# Fitting a minibinder to rubrerythrin

The binder covers a mostly helical surface of bacterial rubrerythrin, where aromatic and other nonpolar side chains lie among charged ones. It is an 85-residue minibinder, and each step makes one or more replacements in the current lead, the best design up to that point. All structures and binding effects here come from computation, and none has been measured.

Target sequence: MNNLSKAIKTAIKLEEDGMDFYQKASEKTSHPFGKKMFLSFAEDEKRHLTILKEILSDLKFSDFDRFFEEKKPREKIKTIFGEVKSEIKERIAANSDELEALKIGMDMESKSVEFYQGAVEKTQDSHQKAFFNRLIDEEKEHYELLQNTRSYLKDSGEWFLWEEKALLDGG

Starting binder: MSSSSSSLANLSPEQKKFYKILARRIKKAKKDGDEEALQLALFFLGYLKYPPMSPANARFFKRILGELLSEEELNLDFDDVFADQ

Co-folded model of the target and the binder:
């Protein structure tokens, strides 16, 4: 099995683990914004998983540009592979809360960036590099949203951010 | 004690428009008993005080707002709404 095929199989495992993590995080999050964020990330992982499985089955990059040309909006996701996934799955099942889920998600996205950066360095095909760089950009966008949300919740202490009085106090 | 009315005075014109839209949606959500819409509107209202977000985060927020707001209400410059002043 060549290095590309191994990288794609690892990437598929990353996407599966992330899809599962974000799906479970959405189920444990009561606030509707948090649910929508985690579900959106899970859907992005599912889309990436589909693309990666197609790449694996072809192994010839015959029409990689089609994925980039038809997807003008850059909705993004990614997540994490093997060595980390076993530990993360155990934590998600046992210790998930909203702040911890955000922290775990940030760690997963950071490790996915590292993995895909390594894949870009080992890939000689310009279309594969473009694809992995697109995934890196999406992972960084997820990281940023997770980070901003976590910082916000630490400051406010709650998803519910405004008291009703502030709106009615025409002050 | 004096009220903190200065918080509204510091909002940009686009932020004031967004504030008024969200206030109306909060009243409607409470009248309709729509807890999801209420919590979403309250979340975004609180974000007016939060540090700016990247354009990618703003696009995501706009998509979620599309589930809450009408096309006319979405006719705002959300880069300006969520920008740090």

The starting binder meets the target mainly through helices 2 and 3. Its L40, F43, F44, F60 and F61 gather around target F33, while its E36 and E67 form salt bridges with target K36.

## Step 1: L40S/G46A

How does L40S/G46A affect recognition of the target?

Result: Predicted recognition suffers, so the starting design stays. In helix 2, binder L40 rests against target P32 and F33, and binder G46 grazes target Y152 and L161. The variant has no reliable placement. Small, polar serine may leave a nonpolar patch uncovered, but its effect cannot be separated from the alanine's.

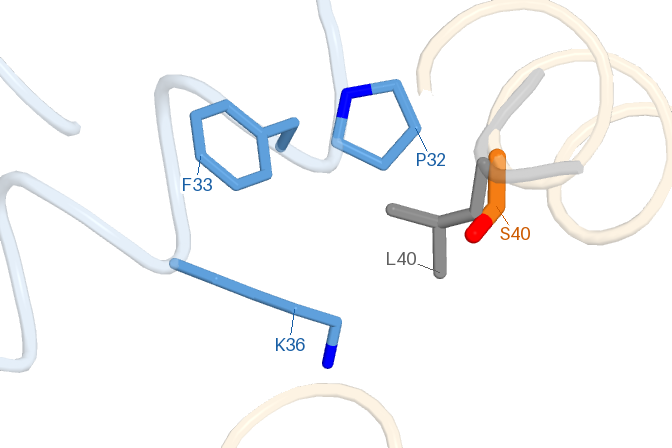
L40S laid onto the earlier pose, with the old side chain gray, the new one orange, and target P32, F33 and K36 blue. Dashes in these pictures mark polar contacts in a single prediction; some don't hold up in repeat predictions, and the text doesn't count them.

## Step 2: I26L/G46I/S54D

Would the I26L/G46I/S54D variant lose grip on the target?

Result: Yes, its grip is expected to loosen, and it is dropped. Binder I26 in helix 1 has no lasting target contact, G46 has only faint ones, and loop residue S54 just reaches target E144. The variant's position is uncertain, so contacts cannot identify the cause.

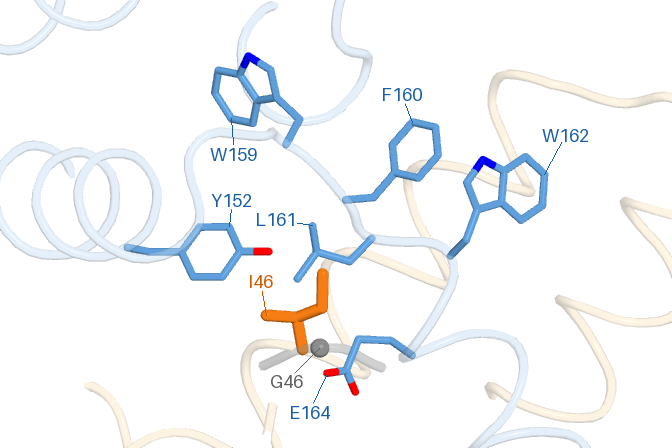
G46I with target Y152, W159, F160 and L161.

## Step 3: L40N/L42K/F43L

Does L40N/L42K/F43L improve or worsen binding?

Result: It worsens predicted binding, and the current lead stands. Three helix 2 contacts change together: binder L40 with target P32 and F33, binder L42 with target F160, and binder F43 with target H31, F33, Y152 and W159. No dependable pose emerges. Lost nonpolar surface is a plausible reason, though no single replacement can be blamed.

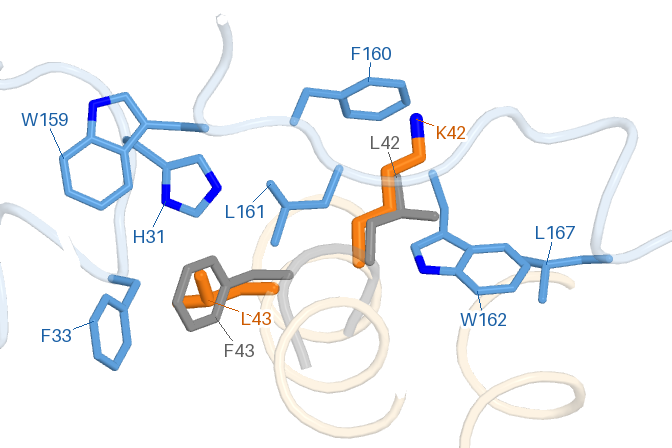
F43L and L42K laid onto the earlier pose, with target H31, F33, W159 and F160.

## Step 4: A23S

With A23S, does the binder become less sticky toward the target?

Result: No, it is modelled as stickier and becomes the current lead. Binder A23 in helix 1 makes no consistent contact, whereas serine brushes target L167. The binder shifts, bringing its Y47 against target Y152. The gain may owe more to this repositioning than to serine's own contact.

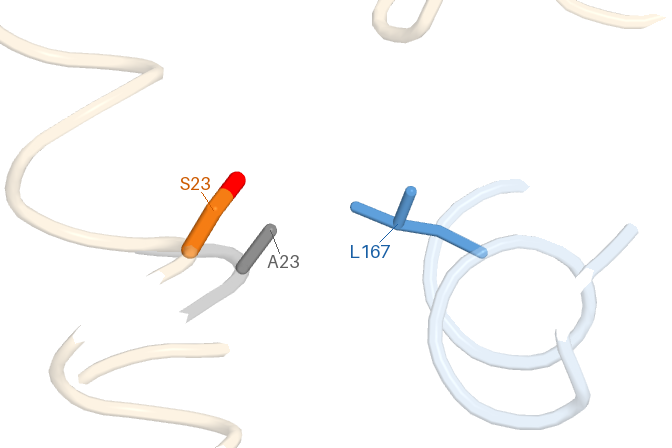
A23S with target L167.

## Step 5: M53K

Does M53K leave the target bound more firmly than the current lead does?

Result: No, less firmly in the prediction, so methionine stays. Binder M53 sits in a loop without a stable target partner, and lysine only skims target N148. The pose moves: binder Q39 leaves target H31, and binder Y50 loses its packing with target S151 and its hydrogen bond to target D155. These losses probably outweigh the faint new contact.

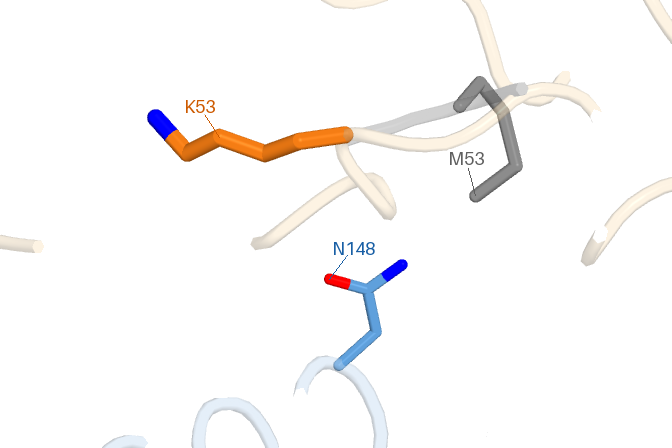
M53K with target N148.

## Step 6: L42K/Y47Q/A56R

Does the L42K/Y47Q/A56R variant hold the target more tightly?

Result: Seemingly yes, by a large predicted margin, and all three replacements carry forward. In helix 3, binder A56 simply lies against target E141. Arginine forms salt bridges with target D44, E138 and E141, despite the like charge of target R47 nearby. In helix 2, binder K42 and Q47 keep only light contact where their predecessors pack against target F160 and Y152, respectively.

As the pose adjusts, binder S54 gains packing with target E141 and a backbone hydrogen bond to target E144, while binder E36 loses its salt bridge. A positive side chain suits this acidic patch, but the credit belongs to the three replacements together.

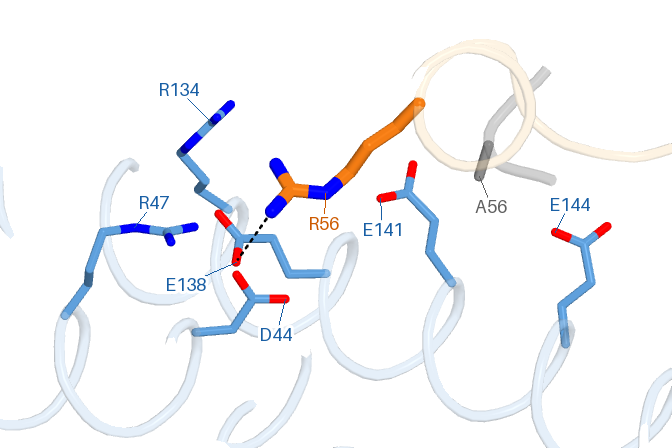
A56R with target D44, R47, E138 and E141.

## Step 7: E36R/F43W/Y50G

What does E36R/F43W/Y50G do to recognition?

Result: Computed recognition suffers greatly, and the variant is discarded. Binder loop residue Y50 lies against target N148, S151 and Y152 and hydrogen-bonds to the backbone of the last two. Glycine gives up these contacts. Binder R36 still meets target P32 but puts positive charge near target K36, and binder W43 keeps the phenylalanine's partners except target T149. Any of these changes could contribute.

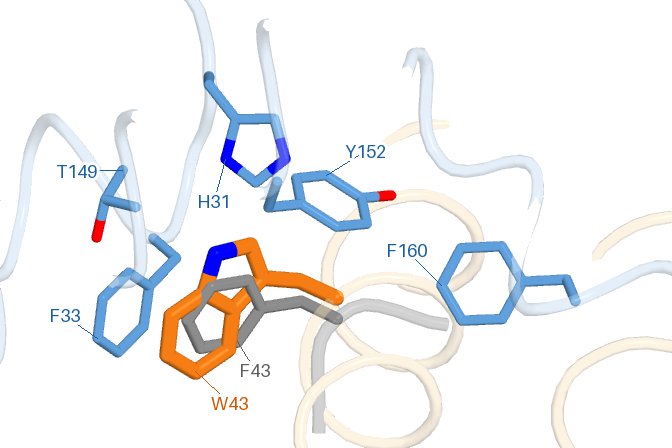
F43W with target H31, F33, T149 and Y152.

## Step 8: S54D

Would S54D alone cost the binder some grip?

Result: Yes, its predicted grip loosens sharply, so serine stays. Binder S54 engages target E141 and E144, whereas aspartate hardly reaches E144. The pose changes, and binder Y50 loses its hydrogen bonds to the target backbone. Repulsion from the glutamates is a likely cause, and it may also play a part in step 2.

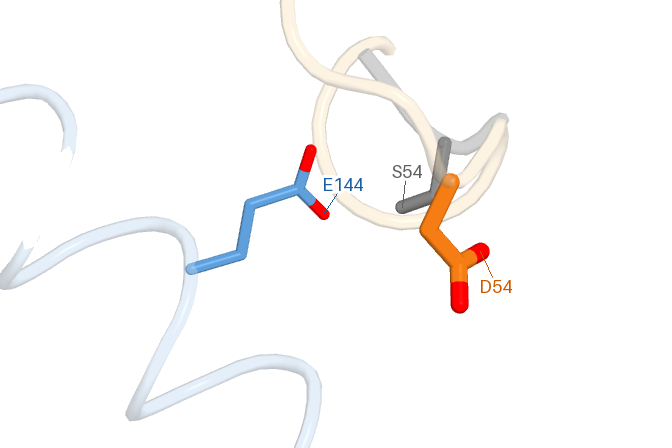
S54D with target E144, the old binder laid onto the new pose.

## Step 9: F60A

Is binding better or worse with F60A?

Result: Far worse in the prediction, and the current lead is unchanged. From helix 3, binder F60 nestles among target F33, M37, S40 and L145. With alanine, the binder cannot be placed with confidence. A methyl group presumably cannot fill the space that the ring occupies.

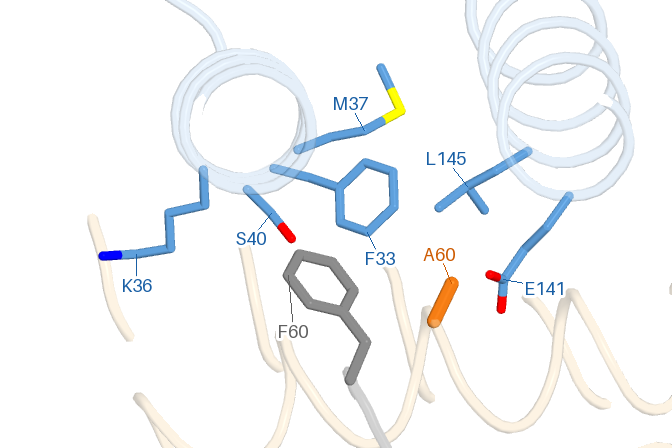
F60A with target F33, M37, S40 and L145.

## Step 10: Y50F/R56Q

Does Y50F/R56Q make the binder less sticky?

Result: Yes, it is computed to be less sticky and is set aside. Binder F50 still lies against target S151 and Y152 but lacks the hydroxyl to bond with their backbone. Binder Q56 still meets target E141 but, being neutral, forms no salt bridges. Either polar loss, or both, could explain the decline.

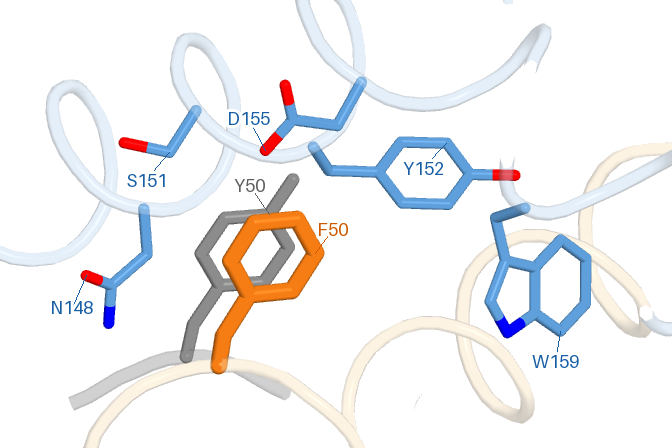
Y50F with target N148, S151 and Y152.

## Step 11: S4A/G46W

Is the target bound more firmly with S4A/G46W than with the current lead?

Result: Yes, more firmly as modelled, and both replacements are kept. Binder G46 only grazes target Y152, while tryptophan spreads across target Y152, D155, S156 and W159. Meanwhile, binder Y50 loses its hydrogen bonds to the target backbone. Binder position 4 has no lasting contact in either form, so the broad ring is the likelier contributor, although it is not tested alone.

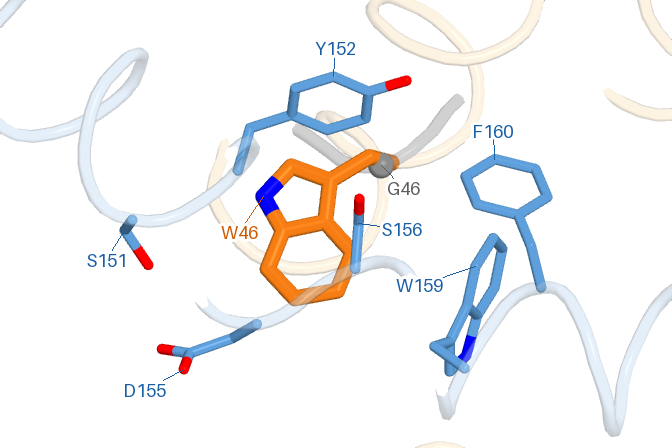
G46W with target Y152, D155, S156 and W159.

## Step 12: I64Q

Does the I64Q variant hold on more tightly?

Result: Seemingly not; its predicted grip loosens, and isoleucine remains. Binder I64 in helix 3 presses against target F33 and K36, both of which glutamine scarcely touches. A branched hydrocarbon probably suits the ring and the lysine's carbon chain better than a polar amide does.

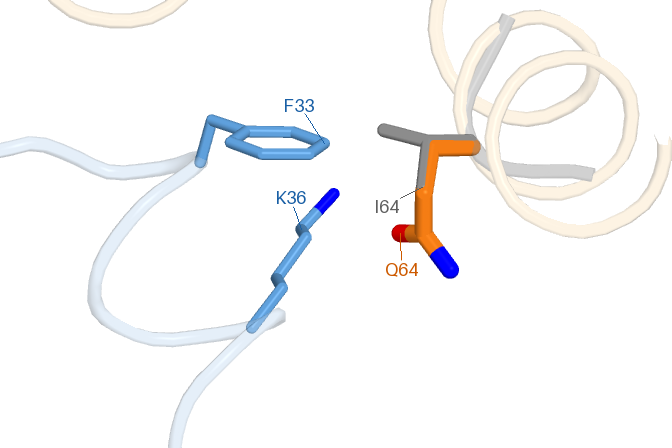
I64Q with target F33 and K36.

## Step 13: S7F/W46G/P52M

How does recognition respond to S7F/W46G/P52M?

Result: It is predicted to suffer badly, so none of the three is kept. Binder G46 abandons the tryptophan's contacts and merely brushes target F160. In the binder's loops, F7 gains target W162, and M52 gains target F33, N148, T149 and Y152. The pose also moves, parting binder Y19 from target E163. Losing the large ring may matter, but the other replacements could share responsibility despite their added contacts.

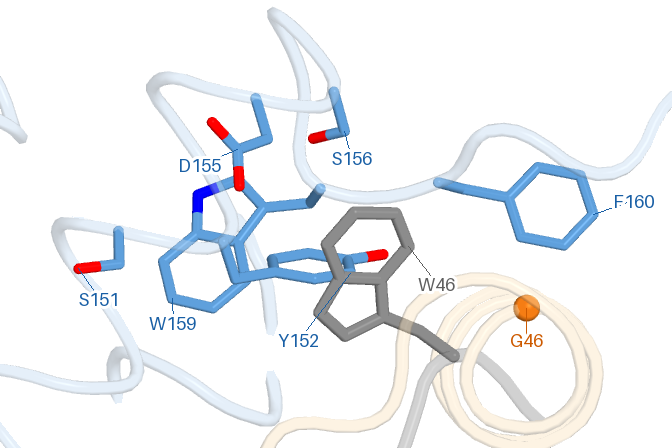
W46G with target Y152, D155, S156, W159 and F160.

## Step 14: I64D

If I64D were made, would the binder lose grip?

Result: Yes, a large loss is expected, and the current lead stays. Aspartate gives up the isoleucine's packing with target F33 and K36. It forms salt bridges with target K71 and R74 but sits near negatively charged target D44, and binder Q39 and L40 lose target P32. Together with step 12, this suggests that nonpolar packing matters more here than new salt bridges.

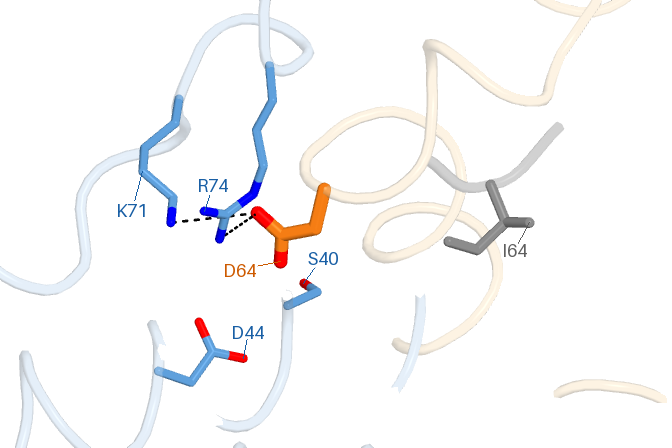
I64D with target D44, K71 and R74, the old binder laid onto the new pose.

## Step 15: E36I/K42I/F60L

Does E36I/K42I/F60L strengthen or weaken binding?

Result: It greatly weakens predicted binding and is not carried forward. Binder I36 still meets target P32, but binder I42 loses the lysine's packing with target F160 and its salt bridge to target E164. In the shifted pose, binder L60 rests on target E141, away from the phenylalanine's nonpolar partners. This agrees with step 9, though the three effects are not separated.

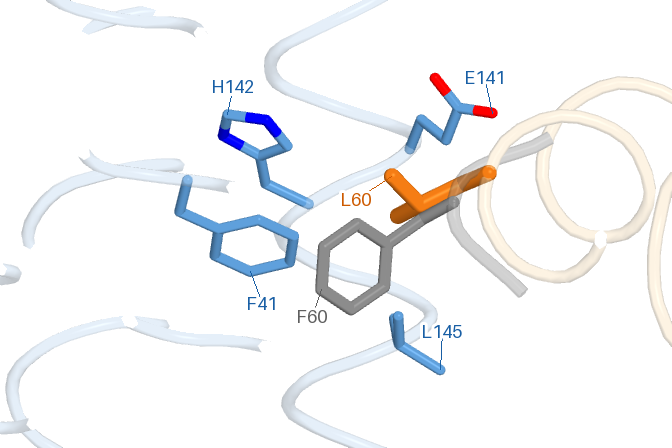
F60L with target F41, E141, H142 and L145, the old binder laid onto the new pose.

## What this target wants from a binder

The best design comes from step 11 and carries S4A/A23S/L42K/G46W/Y47Q/A56R. It is predicted to bind far better than the start, with a confidently modelled interface.

Final binder: MSSASSSLANLSPEQKKFYKILSRRIKKAKKDGDEEALQLAKFFLWQLKYPPMSPRNARFFKRILGELLSEEELNLDFDDVFADQ

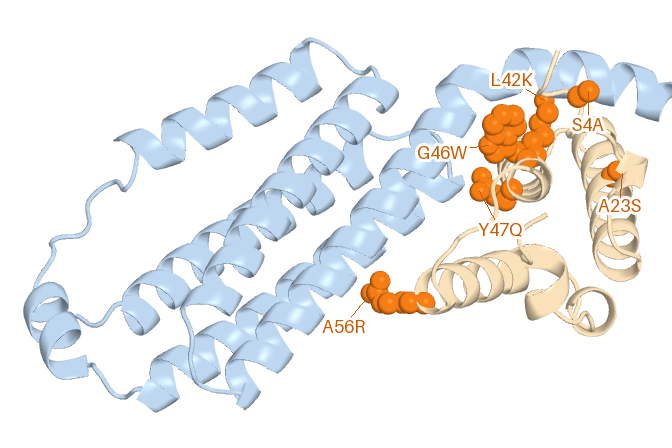
The final complex, with the target pale blue, the binder pale orange and the side chains that differ from the start as orange spheres.

The predictions favor a nonpolar core around target F33, built from binder L40, F43, F44, F60, F61 and I64. Single replacements most directly support a large ring at binder position 60 and a hydrophobic side chain at 64.

Around that core, they favor binder R56 at target D44 and E141, binder W46 across target Y152 and W159, and binder K42 beside target F160 and E164, although each arrives with other replacements. Serine at binder position 23 helps on its own, perhaps by adjusting the pose.

The predictions argue against shrinking binder F60, making position 64 polar or acidic, putting lysine at 53, or placing aspartate at 54 beside the target's glutamates.